# A minibinder for a bacterial nucleotidyltransferase domain

The target is a nucleotidyltransferase domain-containing protein from bacteria.

Target sequence: MHRILTDNMDKIKVLCIRHNVKSLHAFGSVCTDKFDINSDIDLLISFKPMNYAEYGDTYFELAEKFEFLFKRPVDLITDKSLSNPYFIESVNLTKIPVYEA

Starting binder: GPLSSLALAIKQAKKSYDENDPSVLRIVRLERRMNAAGLLGADIGDAEEVRDIALRIAAENPDDSAVVHDFGMVAHAADRLIEAVREARRRNQ

Predicted starting complex, target first:
């Protein structure tokens, strides 16, 4: 697991708890030796149940806080956006658990 | 902020839909215009048009759960931007 994740694990956990997160995984370059200064951080997230309006606000707030924490763009993908089987397969090849409630 | 949230929502929606669709290109153009103007200068009508286009795309693709979700989030982000513009203008009066 890359240092950008492990050095921030306490803060990641606090953010996940505060934002009703069920699970958080990293995938893509941050999980490989290709990660560099120009790389985005790719995260896959699932939330505990909440109503639609609360869900949208929670998603955008958390994405902002992750970008502030990591000081780079974060591509925060929900399980509800996963539809392409080739993309799902590629995510599963590199996916590493970061937080599980 | 609300401008960055809209940009994020649009970025995700382009992954689940045709990024060259004329409606998507219109959403992108409106977002760029609002982003260049900043929160105080952004046109509420532009944000309303983004919301309306996004809701139409979702309604036209009811069986595609990713499209429904992603364009629902674009519409939600546009609504948040409308409120933020109105609040910023009230504070600046």
């Amino acid at each position: 697991m890359h240092r950008i994740l492990t050095d921030n694990m306490d803060k990641i956990k606090v953010l996940c708890i505060r934002h009703n997160v069920k699970s958080l995984h990293a995938f893509g370059s941050v999980c490989t030796d290709k990660f560099d200064i120009n790389s985005d951080i790719d995260l896959l997230i699932s939330f505990k149940p909440m109503n639609y309006a609360e869900y949208g606000d929670t998603y955008f707030e958390l994405a902002e806080k992750f970008e502030f924490l990591f000081k780079r763009p974060v591509d925060l993908i929900t399980d509800k956006s996963l539809s392409n089987p080739y993309f799902i397969e590629s995510v599963n090849l590199t996916k590493i658990p970061v937080y599980e409630a | 902020g609300p401008l960055s949230s809209l940009a994020l929502a649009i970025k995700q929606a382009k992954k689940s839909y045709d990024e060259n669709d004329p409606s998507v290109l219109r959403i992108v153009r409106l977002e760029r215009r609002m982003n260049a103007a900043g929160l105080l200068g952004a046109d509420i009508g532009d944000a309303e048009e983004v919301r309306d286009i996004a809701l139409r795309i979702a309604a036209e693709n009811p069986d595609d759960s990713a499209v429904v979700h992603d364009f629902g989030m674009v519409a939600h982000a546009a609504d948040r931007l409308i409120e933020a513009v109105r609040e910023a203008r009230r504070r600046n009066q």

All structures and binding effects here are computed predictions, not measurements.

## The binder's helices and the surface around target F60

Trial 1 makes E31T in binder helix 2, where E31 has no lasting contact with the target. The change is predicted to tighten binding, and the variant becomes the working design. T31 makes no lasting contact either, though binder L8 now rests against target F60. Any effect is probably indirect, and the contacts do not explain it.

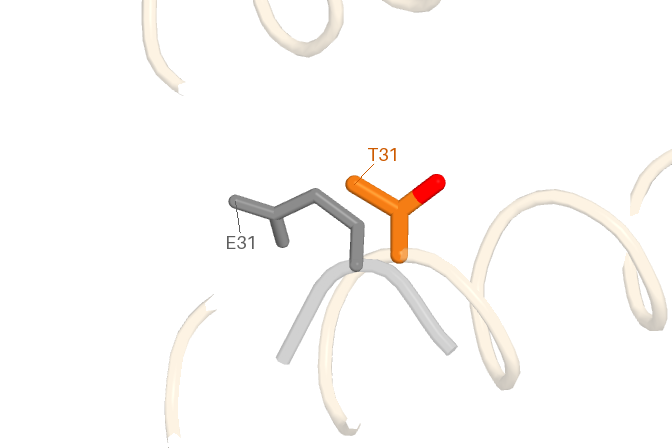
E31T, with no target residue near enough to draw; close-ups show the old side chain in gray, the new one in orange and target residues in blue. Only one of the repeated predictions is pictured each time, with dashes for its possible hydrogen bonds; the text counts only contacts that most of the models share.

Trial 2 pairs S4T in helix 1 with H76F in helix 4. S4 hydrogen-bonds to target E64, while H76 lies against target G56 and F60 and hydrogen-bonds to D57. I'd call the pair a winner for predicted binding, and both changes carry forward. T4 only grazes E64, but F76 spreads over target Y52, A53, G56, D57 and F60. Glycine has no side chain, so G56 plausibly leaves a shallow hollow that suits a flat, nonpolar ring. The trial does not separate the two changes, however.

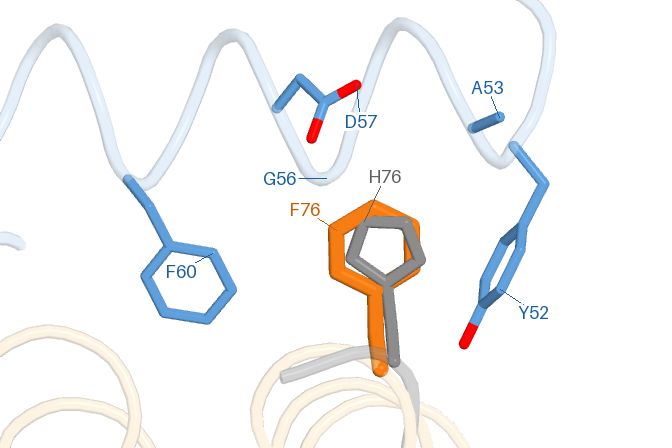
H76F beside target Y52, A53, G56, D57 and F60.

Trial 3 combines A9T with F76M. Binder A9 sits against target F60, and F76 covers the patch around target G56. With these changes, we expect much looser binding, so the working design stays. T9 still meets F60, while M76 keeps Y52, G56 and F60 but loses A53 and D57. Binder L8 also comes off F60. A flexible methionine may cover the patch less well than a ring, or the branched, polar threonine may sit poorly against F60.

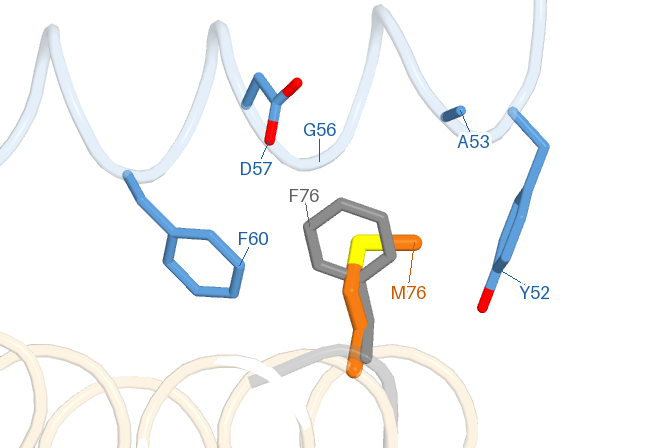
F76M beside target Y52, A53, G56, D57 and F60.

Trial 4 makes A9I and M73T. A9 touches target F60, and M73, in helix 4, nestles among target Y52, Y55, G56 and F60. This variant is predicted to bind far more loosely and is set aside. The complex cannot be modelled reliably, so its contacts are unknown. Threonine may be too short to reach the aromatic rings, and isoleucine may crowd a spot where alanine fits.

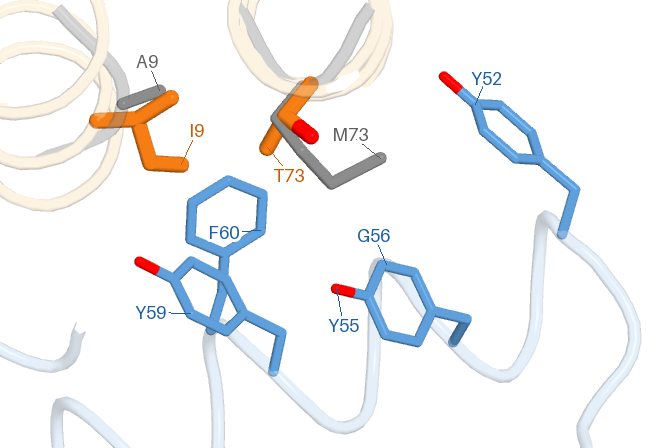
M73T and A9I laid onto the earlier design's pose, with target Y52, Y55, G56, Y59 and F60.

## The target strand at D75 and the patch at G56

Trial 5 introduces Q12W and R29E. Q12, in helix 1, leans on target I77, while R29, in helix 2, has no persistent target contact. I'd count this a gain in predicted binding, and the variant becomes the working design. W12 lies along target D75, L76 and I77 and hydrogen-bonds to the L76 backbone. Binder K11 and K15 lose their salt bridges to target D40 and D75, respectively. Tryptophan can cover a strand with its broad ring while donating a hydrogen bond from the ring NH. That is the likelier source of the gain, since E29 makes no lasting contact, but neither change is tested alone.

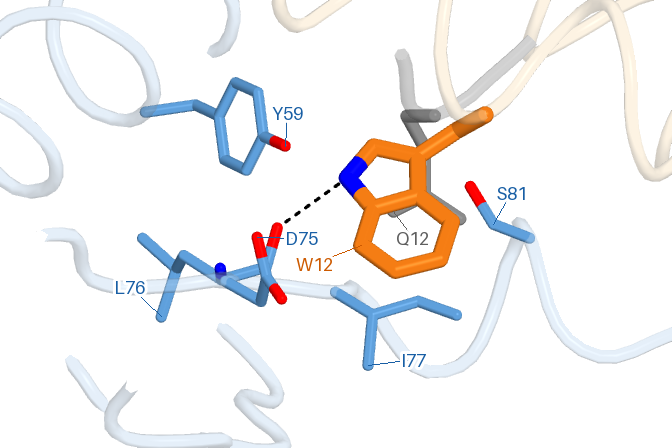
Q12W beside target Y59, D75, L76, I77 and S81.

Trial 6 makes F76W and R80S in helix 4. F76 covers the target's G56 patch, and R80 forms a salt bridge with target D57. Introducing both gives much weaker predicted binding, and neither is kept. No dependable bound arrangement emerges. Serine cannot replace the charge pair, and tryptophan may be too wide for the patch, so either could be responsible.

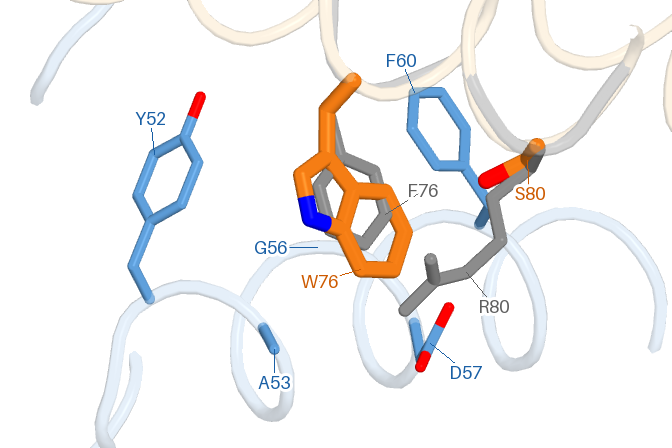
F76W and R80S laid onto the earlier design's pose, with target Y52, A53, G56, D57 and F60.

Trial 7 makes F76S alone, replacing the ring that touches target Y52, A53, G56, D57 and F60. The variant is predicted to bind far more loosely and is dropped. S76 only brushes G56 and F60. Binder R80 now touches F60 and binder S5 hydrogen-bonds to target E64, but these evidently do not compensate. This single change suggests that position 76 needs a side chain large enough to reach the target surface.

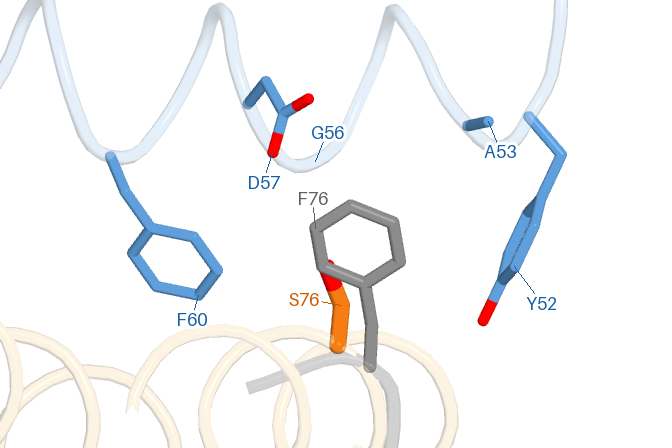
F76S beside target Y52, A53, G56, D57 and F60.

Trial 8 combines K11E with F76M. In the working design, binder K11 forms a salt bridge with target D75, and F76 lies over the G56 patch. I'd call this a heavy loss for predicted binding, and the working design stands. The binder's placement is too uncertain to read contacts from. Glutamate would put a negative charge near D75, which should repel it, though losing the ring at 76 may matter too.

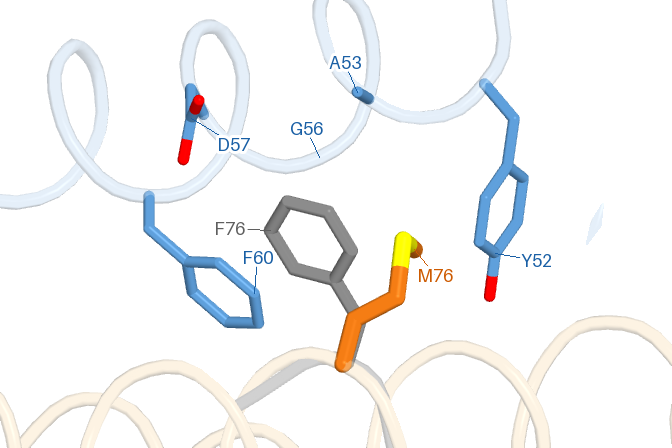
F76M laid onto the earlier design's pose, with target Y52, A53, G56, D57 and F60.

Trial 9 makes K11S and S16A in helix 1. K11 pairs with target D75, and S16 just grazes target S83. Here we expect much looser binding, and both changes are discarded. S11 has no lasting target contact, A16 still grazes S83, and binder W12 no longer packs against target L76. With so little altered at 16, the missing salt bridge is the more plausible cause, though it is not isolated.

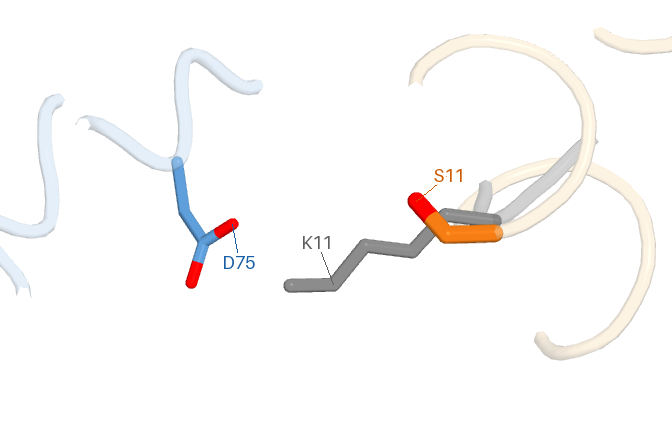
K11S beside target D75.

Trial 10 exchanges aromatics with W12Y and F76W. W12 lies on target D75, L76 and I77 and hydrogen-bonds to the L76 backbone, while F76 occupies the G56 patch. The variant is predicted to bind far more loosely and is not kept. No trustworthy model of the complex results. Tyrosine lacks the ring NH, and tryptophan at 76 may again be too bulky, so being aromatic may not be enough at one or both sites.

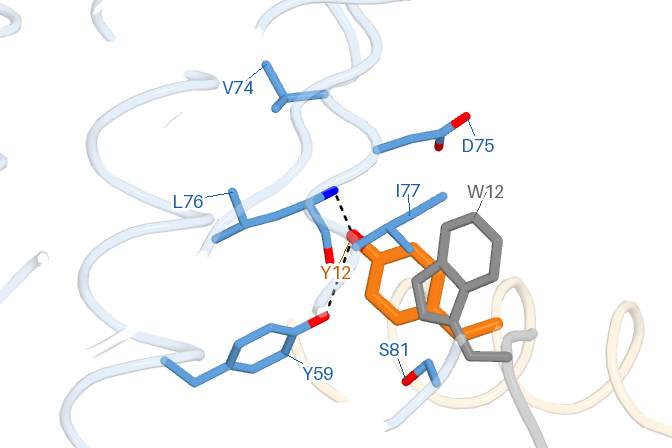
W12Y with target Y59, V74, D75, L76, I77 and S81.

## Helix 4 and the target's aromatic residues

Trial 11 makes H69Q and A77L. H69 hydrogen-bonds to target Y55 and rests against both Y55 and K80, while A77 touches target F60. I'd mark this a large setback for predicted binding, so nothing carries forward. The bound position is unresolved. Glutamine can hydrogen-bond but offers no ring to pack with, and leucine may be too large so close to F60.

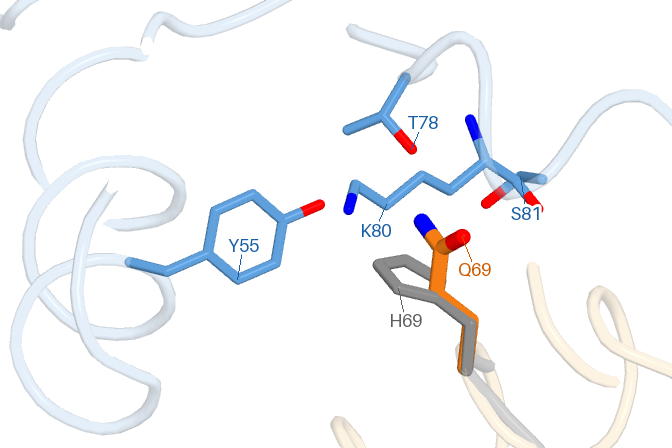
H69Q laid onto the earlier design's pose, with target Y55, T78, K80 and S81.

Trial 12 makes F76R alone, putting a positive charge where the ring meets target Y52, A53, G56, D57 and F60. With this change, predicted binding holds about steady, and the working design keeps F76. R76 forms a salt bridge with D57 and rests on F60, which binder R80 now touches too. The backbone hydrogen bonds from binder G1 to target E64 and from binder G72 to target Y52 disappear. The new charge pair seems to offset the lost contacts, with arginine long enough to reach F60 where serine is not.

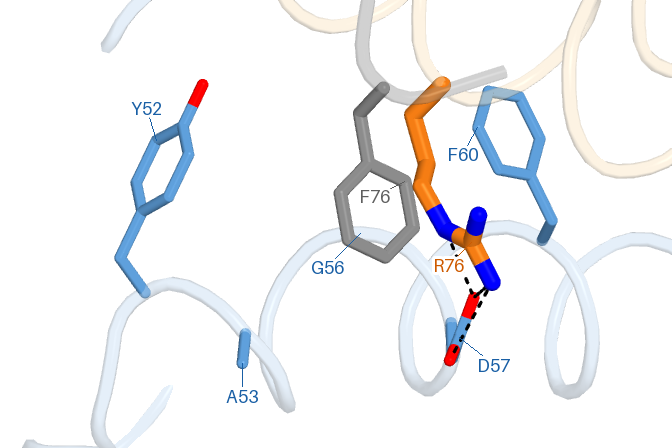
F76R beside target Y52, A53, G56, D57 and F60.

Trial 13 pairs K11H with M73S. K11 makes the salt bridge to target D75, and M73 now sits among target Y55, G56, Y59 and F60. The variant is predicted to bind far more loosely and is passed over. Its docking is unreliable, so the reasons rest on chemistry. Histidine is shorter than lysine and mostly neutral, and serine would leave the space among the aromatic rings largely empty.

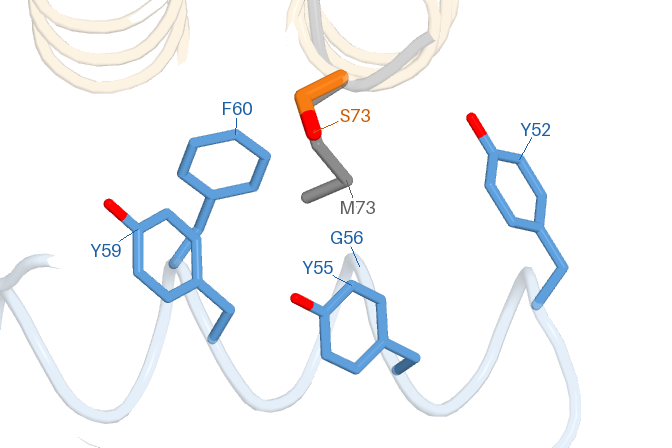
M73S laid onto the earlier design's pose, with target Y52, Y55, G56, Y59 and F60.

## Both helices, from target Y59 to the loop at S83

Trial 14 makes L8V and W12F in helix 1. L8 rests on target Y59, and W12 covers the target strand from D75 to I77, hydrogen-bonding to the L76 backbone. I'd call these a major loss for predicted binding, and neither stays. V8 hardly reaches Y59. F12 still packs on D75, L76 and I77, but has no donor for the hydrogen bond. Each change keeps a hydrophobic side chain yet gives up a specific interaction, and either loss could account for the drop.

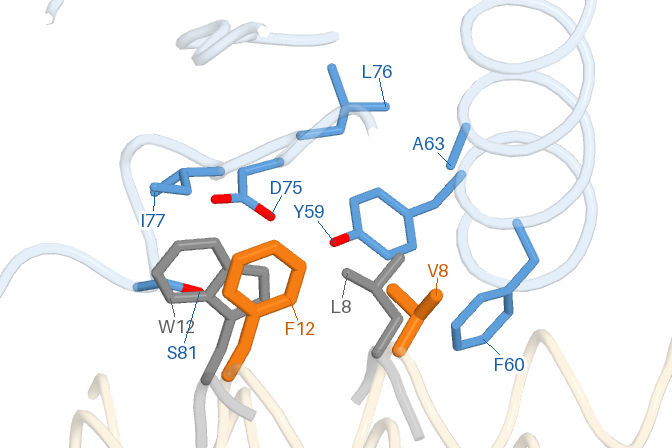
W12F and L8V with target Y59, F60, A63, D75, L76, I77 and S81.

Trial 15 combines S16K with M73I. S16 lightly touches target S83, and M73 lies among target Y55, G56, Y59 and F60. With both in place, we expect much weaker binding, so the working design is unchanged. The model gives no firm placement for the binder. Isoleucine branches near the backbone and may not fit where slender methionine does, while lysine may be too long beside the target loop.

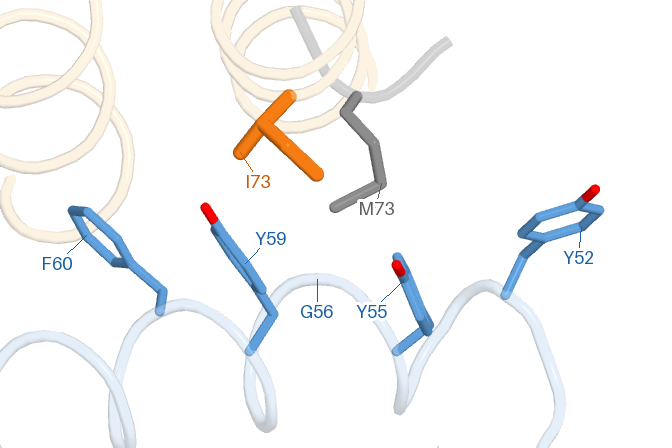
M73I with target Y52, Y55, G56, Y59 and F60.

Trial 16 makes A9K and F76M. Both A9 and F76 touch target F60, with F76 extending over the G56 patch. This variant is predicted to bind far more loosely and is left behind. The complex is again too uncertain to inspect. A long, charged lysine probably suits the close fit against F60 poorly. Methionine at 76 also accompanies large predicted losses in trials 3 and 8, which casts suspicion on it, but always alongside another change.

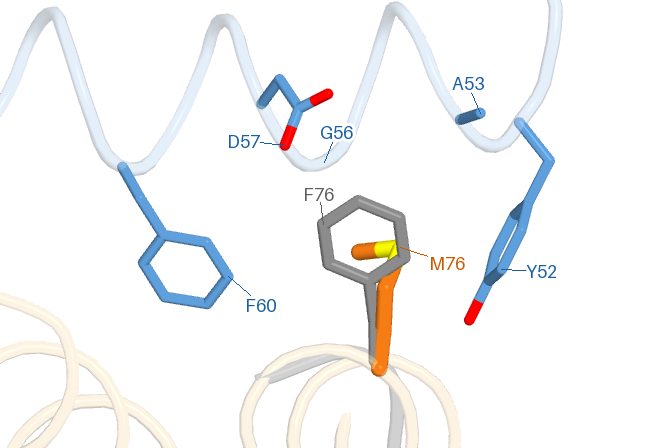
F76M laid onto the earlier design's pose, with target Y52, A53, G56, D57 and F60.

Trial 17 pairs A66L with F76R. A66, in helix 4, skims target K80, S81 and S83, and F76 covers the G56 patch. I'd rate the pair a steep loss for predicted binding, and it is not adopted. L66 presses on S81, and R76 again pairs with D57 and rests on F60. The hydrogen bonds from binder W12 to the target L76 backbone and from binder H69 to target Y55 are lost. Since F76R alone is about neutral, the drop points to A66L, by itself or in combination. The extra bulk may nudge the binder out of place.

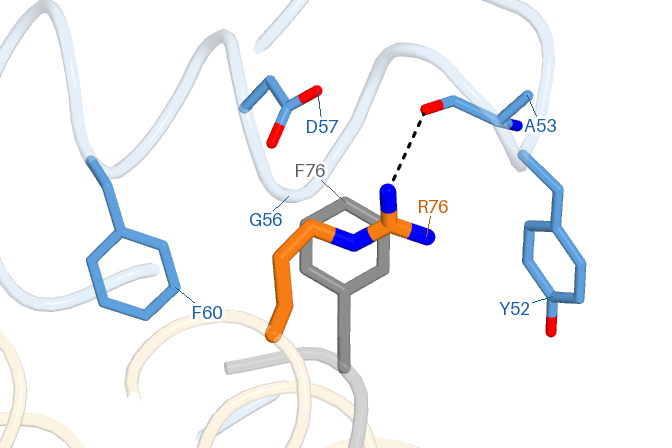
F76R beside target Y52, A53, G56, D57 and F60.

Trial 18 makes T4S, restoring the starting residue, and S16N. T4 has no lasting target contact, and S16 only grazes target S83. With these changes, we expect tighter binding, and both join the working design. S4 just brushes target E64, while N16 hydrogen-bonds to target S83 and the backbone of S81. Binder K15 also settles against target F87. Asparagine's amide reaches farther than serine's hydroxyl and can both donate and accept hydrogen bonds. It is the likelier contributor, although the changes are not separated.

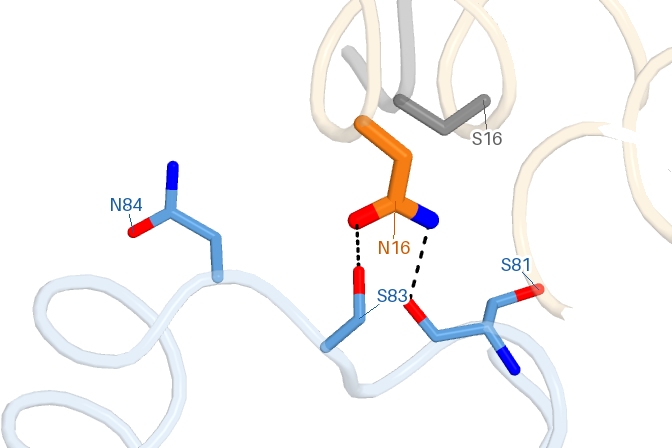
S16N beside target S81, S83 and N84.

## The interface as a whole

The best design is the one from trial 18, which differs from the start by Q12W, S16N, R29E, E31T and H76F. It is predicted to bind far better than the starting binder, with a confidently modelled interface.

Final binder: GPLSSLALAIKWAKKNYDENDPSVLRIVELTRRMNAAGLLGADIGDAEEVRDIALRIAAENPDDSAVVHDFGMVAFAADRLIEAVREARRRNQ

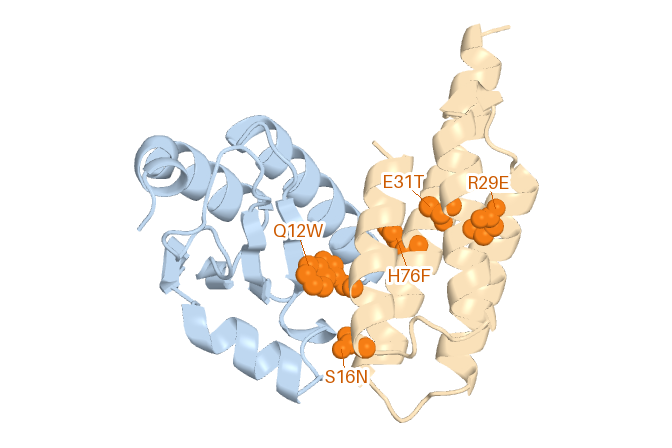
The whole final complex, with the target in pale blue, the binder in pale orange and side chains that differ from the start as orange spheres.

The predictions favor close coverage of the target's helical face around Y55, G56, Y59 and F60. On binder helix 4, that means histidine at 69, a long, unbranched methionine at 73 and phenylalanine at 76, with R80 pairing with target D57. Arginine at 76 does about as well as phenylalanine, whereas serine is predicted to bind much more weakly. Small alanines at binder positions 9 and 77 fit against target F60, and leucine at 8 reaches target Y59.

Along the target strand and the loop after it, the predictions favor lysine at binder position 11 for target D75, tryptophan at 12 for packing and the backbone hydrogen bond to target L76, and asparagine at 16 for target S81 and S83.

They disfavor variants that enlarge binder positions 9, 66 or 77, shorten 8 or 73, remove the positive charge at 11 or 80, replace H69 or W12, or put methionine or tryptophan at 76. These warnings come from paired changes, so each points to a likely liability rather than an isolated one.